The binder covers a mostly helical surface of the DUF6673 domain-containing protein from Thomasclavelia ramosa, where hydrophobic side chains lie among lysines, glutamates and an arginine.

Target sequence: MSLEELKKLYDIDFEDIDFLERYYNAYTKFNNRIKSIKKDGNVIEKLKKTCEYYRKFFDEIFGNGASNKLFGNKNNIRLLEETLMTLIQENERTNERMASRRMKVQPKNRAQRRNQK

Starting nanobody (VHH): QVQLVESGGGLVQTGDSLRLSCAASGRSISDYVLGWFRQAPGKERELVAAILRSGGNTYYADFAKGRFTISRDNAKNMLYLRMSSLKPEDTAVYYCAASPYLFLFLLGDPDLYWGQGTQVTVSS

Structure prediction before any mutation:
């Protein structure tokens, strides 16, 4: 699902502190849940568990029922994965924009000196 | 089944750049999520970066952000990792991997299709 499609349904604003907090809390829980999946299970069982965790990620950000509104009852693996990556990339783009606004016209030599230690 | 062969590793100095390549055969990579893992001596294998089929969706580990760039060329059946500002901590065997599913990369799962690895050594 594209960012434009998501924005038609939900407010997405990584510069809003309340939204950002929900995103990072959900992202941390998602990573911990993924890491808890047993690697020696069969692929279908791991996939079912992962789809559950994708849906929890979206519900934790957008509210209860969001994953059903976005994806229905159907676990389309490609759609879930692409939509996850859409949010991650928008957070990364916002972080880059915010970093650019804090920078002066030219980078300072202090950053170069710090990297040598 | 897809077969993966890494190349481009070697001995470099701190601050250097290096480009790793992964040649795929047996299957077109256009239907696969692709990625790079690394394993340093005494450490577990860890995800470096992944790239979805479209090439516009990429994931980077925190240590790779701003220094490494993953890319793919579906027409040539190739995956790449451009590494810049290399540090001794980047010394590892680098593996390319493939799967239809992103979640296998997030797990570091043995069901990924793995290459044989290429050694990258970064000296002080």
């Amino acid at each position: 699902m594209s960012l434009e499609e998501l924005k038609k349904l939900y407010d997405i604003d990584f510069e809003d502190i309340d939204f950002l907090e929900r995103y990072y809390n959900a992202y941390t829980k998602f990573n911990n849940r993924i890491k808890s999946i047993k690697k020696d299970g069969n692929v279908i069982e791991k996939l079912k568990k992962t789809c559950e965790y994708y849906r929890k990620f979206f519900d934790e950000i957008f509210g209860n029922g969001a994953s059903n509104k976005l994806f229905g009852n159907k676990n389309n693996i490609r759609l879930l994965e692409e939509t996850l990556m859409t949010l991650i990339q928008e957070n990364e783009r916002t972080n880059e924009r915010m970093a650019s606004r804090r920078m002066k016209v030219q980078p300072k030599n202090r950053a170069q000196r710090r990297n040598q230690k | 089944q897809v077969q993966l062969v890494e190349s481009g590793g070697g001995l470099v100095q701190t601050g250097d750049s290096l480009r790793l390549s992964c040649a795929a055969s047996g299957r077109s990579i256009s239907d696969y999520v692709l990625g790079w893992f690394r394993q340093a001596p005494g450490k577990e294998r860890e995800l470096v970066a992944a790239i979805l089929r479209s090439g516009g969706n990429t994931y980077y580990a925190d240590f790779a952000k701003g220094r490494f760039t993953i890319s793919r060329d579906n027409a040539k059946n190739m995956l790449y990792l451009r590494m810049s500002s290399l540090k001794p901590e980047d010394t590892a065997v680098y593996y390319c991997a493939a799967s239809p599913y992103l979640f296998l990369f997030l797990l570091g799962d043995p069901d990924l299709y793995w290459g044989q690895g290429t050694q990258v050594t970064v000296s002080s």

Residues are numbered sequentially along each chain, not by an antibody scheme. At the start, the binder's CDR3 loop reaches from target I34, K46 and L47 across to I77 and E81, while CDR2 lies against target R78, E82, M85 and Q89. All structures and binding changes here are computational predictions, not observations. Each mutant is built from and compared with the template, the best design so far.

Problem 1. What does L102D, in the binder's CDR3, do to the starting design?

Solution. The mutant scores far below the template. L102 rests against target E81 and M85, with a backbone hydrogen bond to E81. With aspartate there, the binder cannot be placed reliably. The likely cost is lost nonpolar contact, together with a negative charge beside a glutamate.

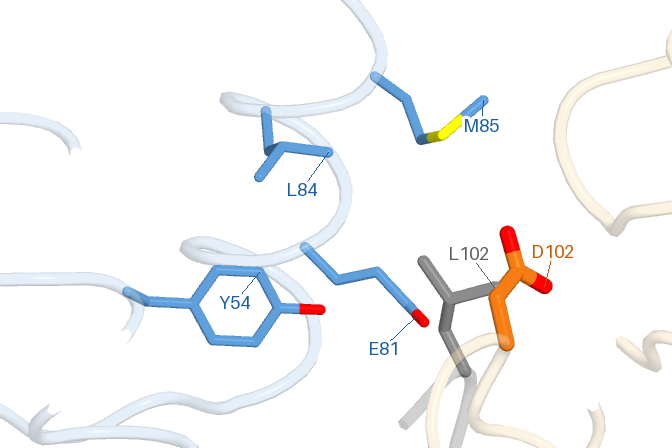
L102D near target Y54, E81, L84 and M85, with the old side chain gray, the new one orange and target residues blue. These views use one predicted model apiece and draw its polar contacts as dashes; some don't hold up in repeat predictions, and the text doesn't count them.

Problem 2. How do the CDR3 mutations G108Y and D111H fare together?

Solution. They are predicted to impair binding severely. Binder G108 only grazes target K39, whereas D111 contacts target V43 and forms a salt bridge with K46. The mutant's binding geometry is uncertain. Histidine removes the negative charge, and tyrosine may crowd the loop, but this pair cannot separate the two effects.

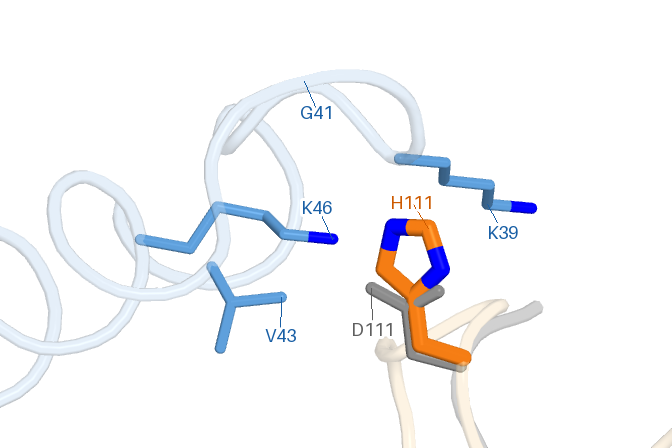
D111H beside target K39, G41, V43 and K46.

Problem 3. What follows from L102H?

Solution. It is expected to hurt, though less than aspartate. No dependable complex emerges to show what replaces leucine's contacts with target E81 and M85. Histidine is polar but mostly uncharged, which may explain the smaller penalty.

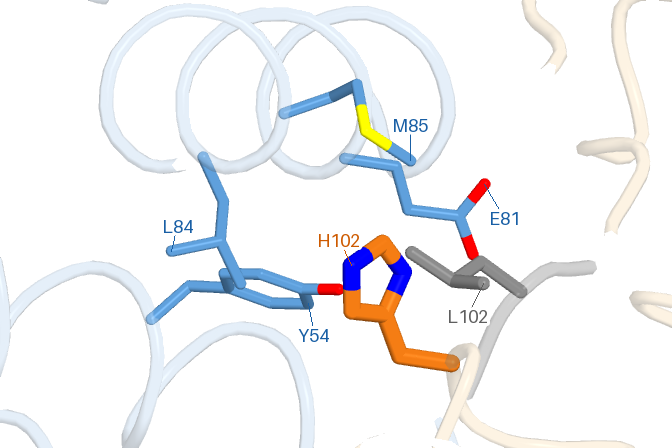
L102H among target Y54, E81, L84 and M85.

Problem 4. One residue earlier in CDR3, what is the effect of Y101R?

Solution. The modelled interface deteriorates sharply. Y101 lies against target I77, and the arginine mutant has no trustworthy placement. A flexible, charged side chain is probably a poor substitute for a broad ring against isoleucine.

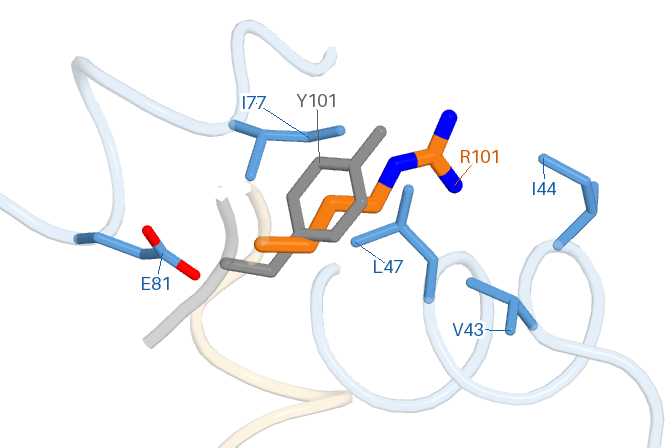
Y101R, laid onto the earlier design's pose, with target V43, I44, L47, I77 and E81.

Problem 5. In CDR2, how does N57L compare with the template?

Solution. It scores far above it and becomes the new template. N57 touches target M85 and hydrogen-bonds to Q89. Leucine gives up that bond, keeps M85 and adds contact with target E82. Nonpolar packing here seems worth more than a hydrogen bond that water could also supply.

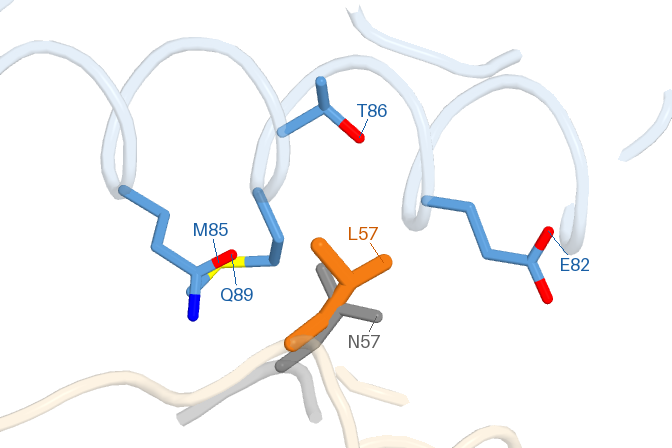
N57L facing target E82, M85, T86 and Q89.

Problem 6. With L57 in place, what does Y101I do?

Solution. It is expected to hurt badly. The tyrosine ring that meets target I77 is gone, and the model no longer settles on a convincing complex. Since both isoleucine and arginine fare poorly, the position may need aromatic size and shape beyond mere hydrophobicity.

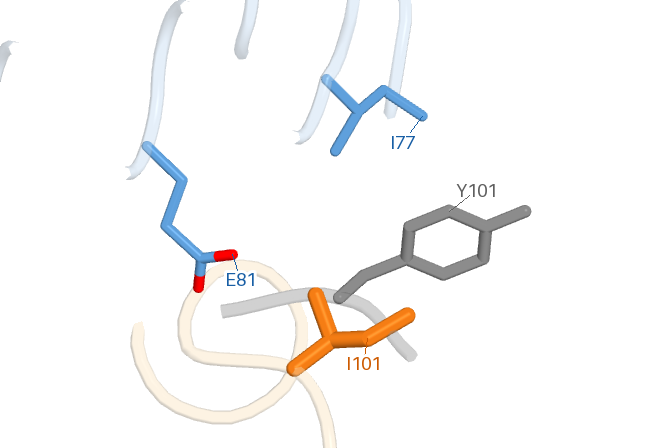
Y101I next to target I77 and E81.

Problem 7. What happens when R53Y in CDR2 accompanies L102R in CDR3?

Solution. The mutant scores far below the template. Binder R53 presses against the like-charged target R78, and L102 against E81 and M85; the new contacts cannot be trusted. Although arginine could in principle pair with E81, the earlier losses at position 102 make L102R the likelier culprit. R53Y is not tested alone.

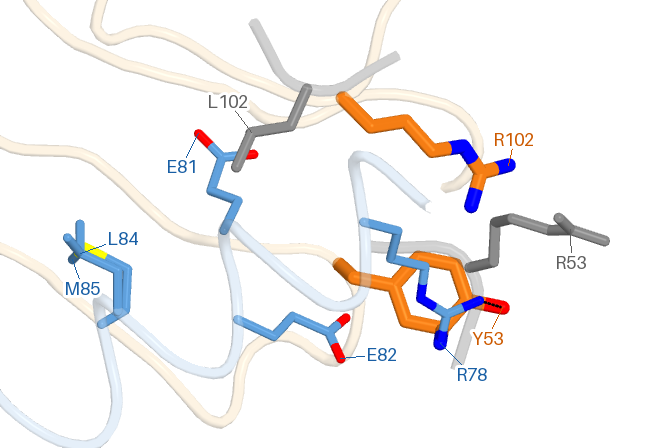
L102R and R53Y with target R78, E81, E82, L84 and M85.

Problem 8. How does the template respond to G108M?

Solution. The mutation is predicted to impair binding greatly. Glycine hardly reaches target K39, yet methionine leaves the binder without a reliable position. Lost contact does not explain this; perhaps the loop lacks room for a long side chain.

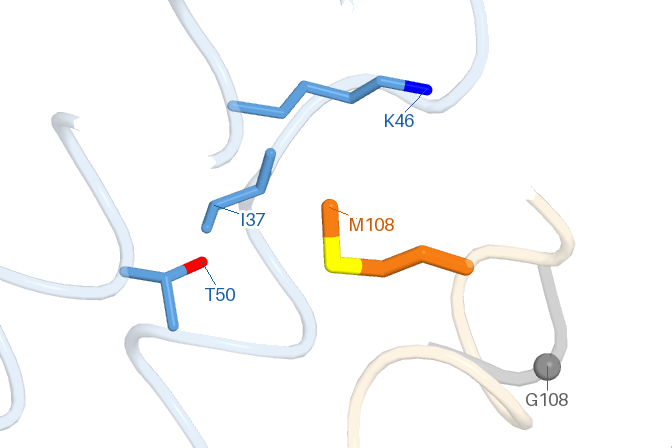
G108M with target I37, K46 and T50.

Problem 9. What comes of combining R53W in CDR2 with L106F in CDR3?

Solution. The modelled interface improves, and both mutations join N57L in the template. W53 keeps the contact with target R78, sheds the like charge and also meets E82. Position 106 trades target F30 for L84. Relief of repulsion is a plausible benefit, as is the new hydrophobic contact, but neither mutation can be credited alone.

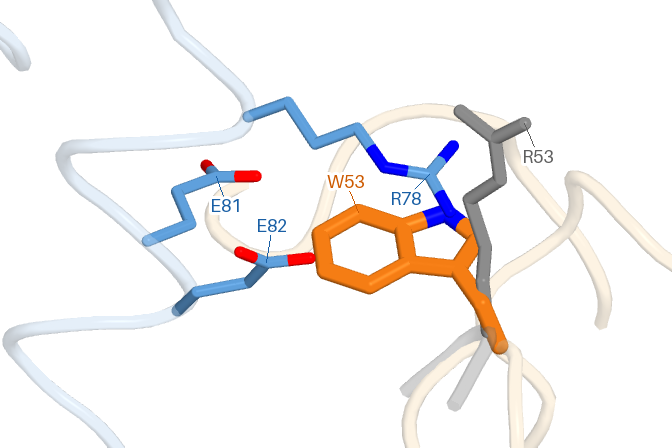
R53W beside target R78, E81 and E82.

Problem 10. How do F103S and L107V, both in CDR3, affect this template?

Solution. Together they are expected to hurt. F103 lies against target K46, L47 and T50. Serine retains T50 and the backbone bond to E81, and adds hydrogen bonds to T50 and, through the backbone, Y54. L107 contacts target I34 and I37 and has a backbone bond to K39, whereas valine merely brushes I34 and K39. The new polar bonds apparently do not repay what the two positions lose.

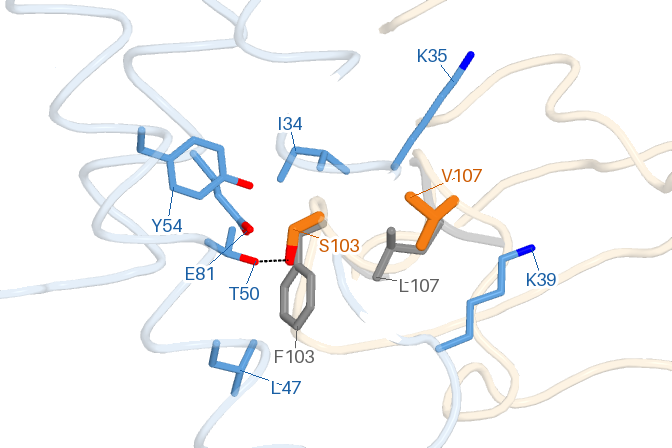
F103S and L107V with target I34, K35, K39, L47, T50, Y54 and E81.

Problem 11. What does F103W do?

Solution. The modelled interface deteriorates greatly. Tryptophan keeps phenylalanine's contacts with target K46, L47 and T50 and the backbone bond to E81. Elsewhere, however, binder Y101 loses a contact it has with target L47 in this template, and binder D111 loses V43. The larger ring may displace its neighbours.

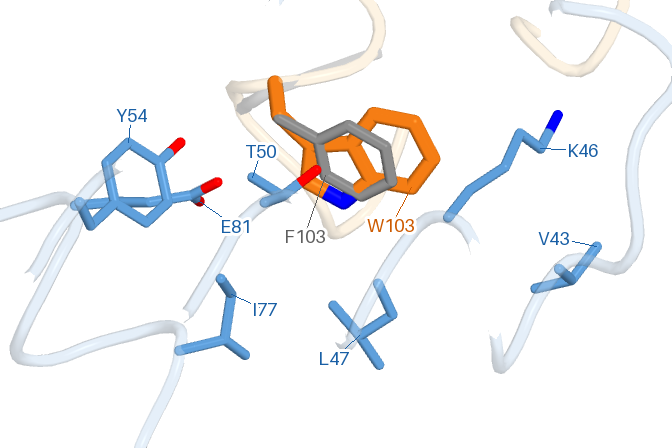
F103W among target V43, K46, L47, T50, Y54, I77 and E81.

Problem 12. Where does a mutant with L57I in CDR2 and P100L in CDR3 stand?

Solution. It scores below the template. I57 keeps target M85 but loses E82, while position 100 only skims target E81 before and after. Binder F106 also parts from target L84, and binder L107 from I37. Removing proline's constraint may shift CDR3, though isoleucine's different branching could contribute too.

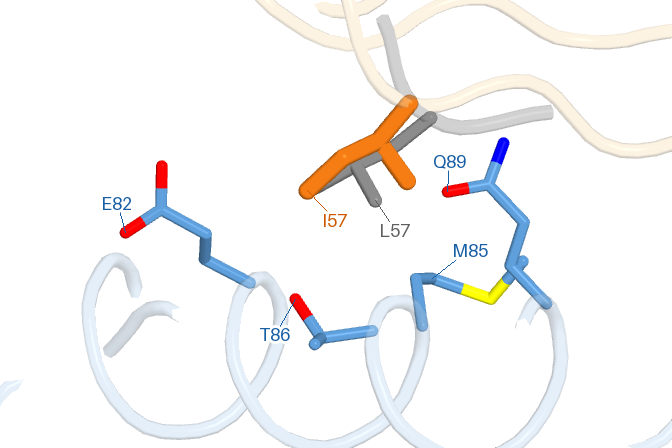
L57I facing target E82, M85, T86 and Q89.

Problem 13. What is the effect of G108A?

Solution. Predicted binding is about the same, so the template keeps glycine. Both residues make only glancing contact with target K39. Set beside methionine and the tyrosine-containing pair, this suggests a size limit rather than a strict need for glycine.

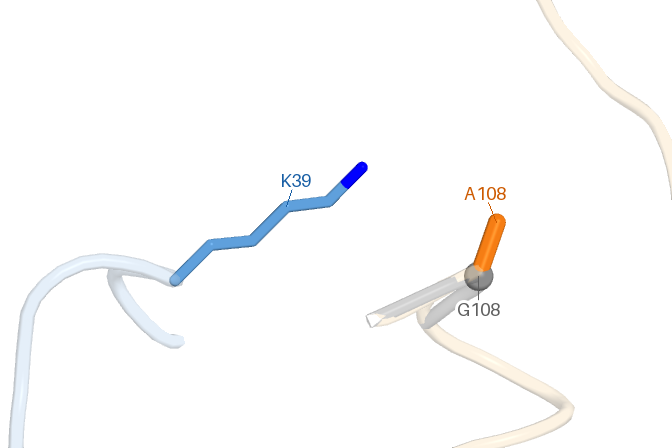
G108A near target K39.

Problem 14. How does P110T, in CDR3, fare?

Solution. It scores about level with the template and is not kept. P110 rests on target K39 in the starting design but scarcely reaches it in this template, and threonine makes no lasting target contact. The position appears peripheral.

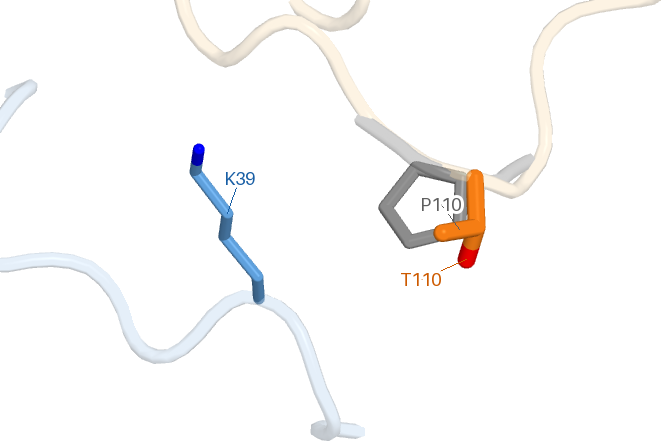
P110T near target K39.

Problem 15. What does L57K do in CDR2?

Solution. It is expected neither to help nor to hurt, and leucine stays. L57 contacts target E82 and M85, while lysine contacts M85 and Q89. Lysine's long hydrocarbon stem may stand in for leucine against M85, so contact with E82 seems dispensable here.

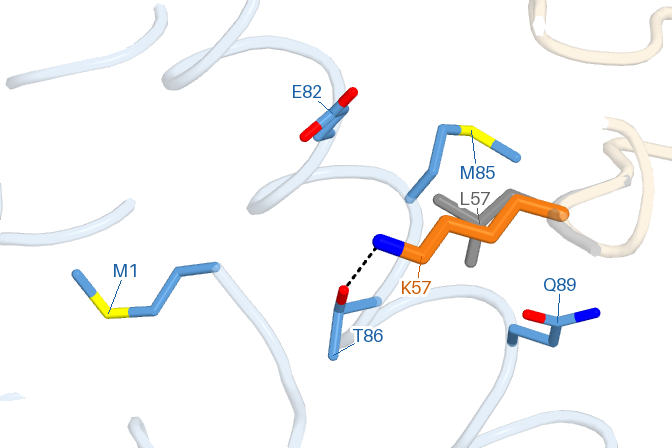
L57K with target M1, E82, M85, T86 and Q89.

The best design overall carries N57L, R53W and L106F. It scores far above the starting nanobody, and its interface is predicted with confidence.

Final sequence: QVQLVESGGGLVQTGDSLRLSCAASGRSISDYVLGWFRQAPGKERELVAAILWSGGLTYYADFAKGRFTISRDNAKNMLYLRMSSLKPEDTAVYYCAASPYLFLFFLGDPDLYWGQGTQVTVSS

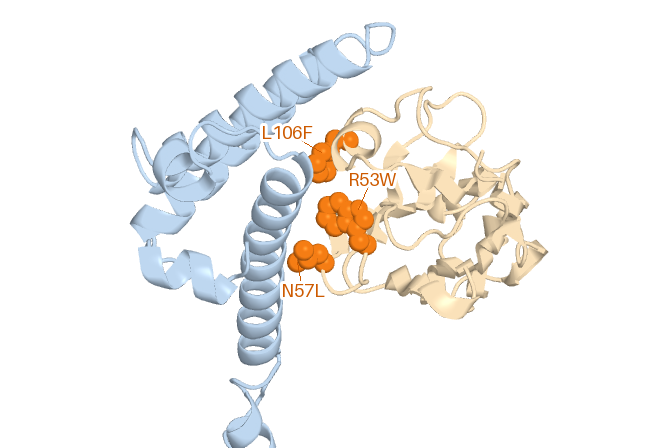
The final complex, with the target pale blue, the binder pale orange and the side chains changed by R53W, N57L and L106F as orange spheres.

Against this target, the predictions favor a closely fitted, hydrophobic CDR3. That means an aromatic Y101 on target L47 and I77, leucine at 102 on E81 and M85, and phenylalanine at 103 on K46, L47 and T50, with backbone bonds from 102 and 103 to E81. In CDR2, they favor a side chain at 57 that offers hydrocarbon to target M85. Binder W53 on target R78, F106 on L84, and L107 on I34 and I37 fit the same pattern, though their support comes from paired mutations. Salt bridges complete the modelled interface, joining binder D109 and D111 to target K46, binder D31 to target R78, and binder K65 to target E92.

The predictions disfavor polar or charged replacements at 102, loss of the ring at 101, tryptophan at 103, shrinking 103 and 107 together, and bulky side chains at 108.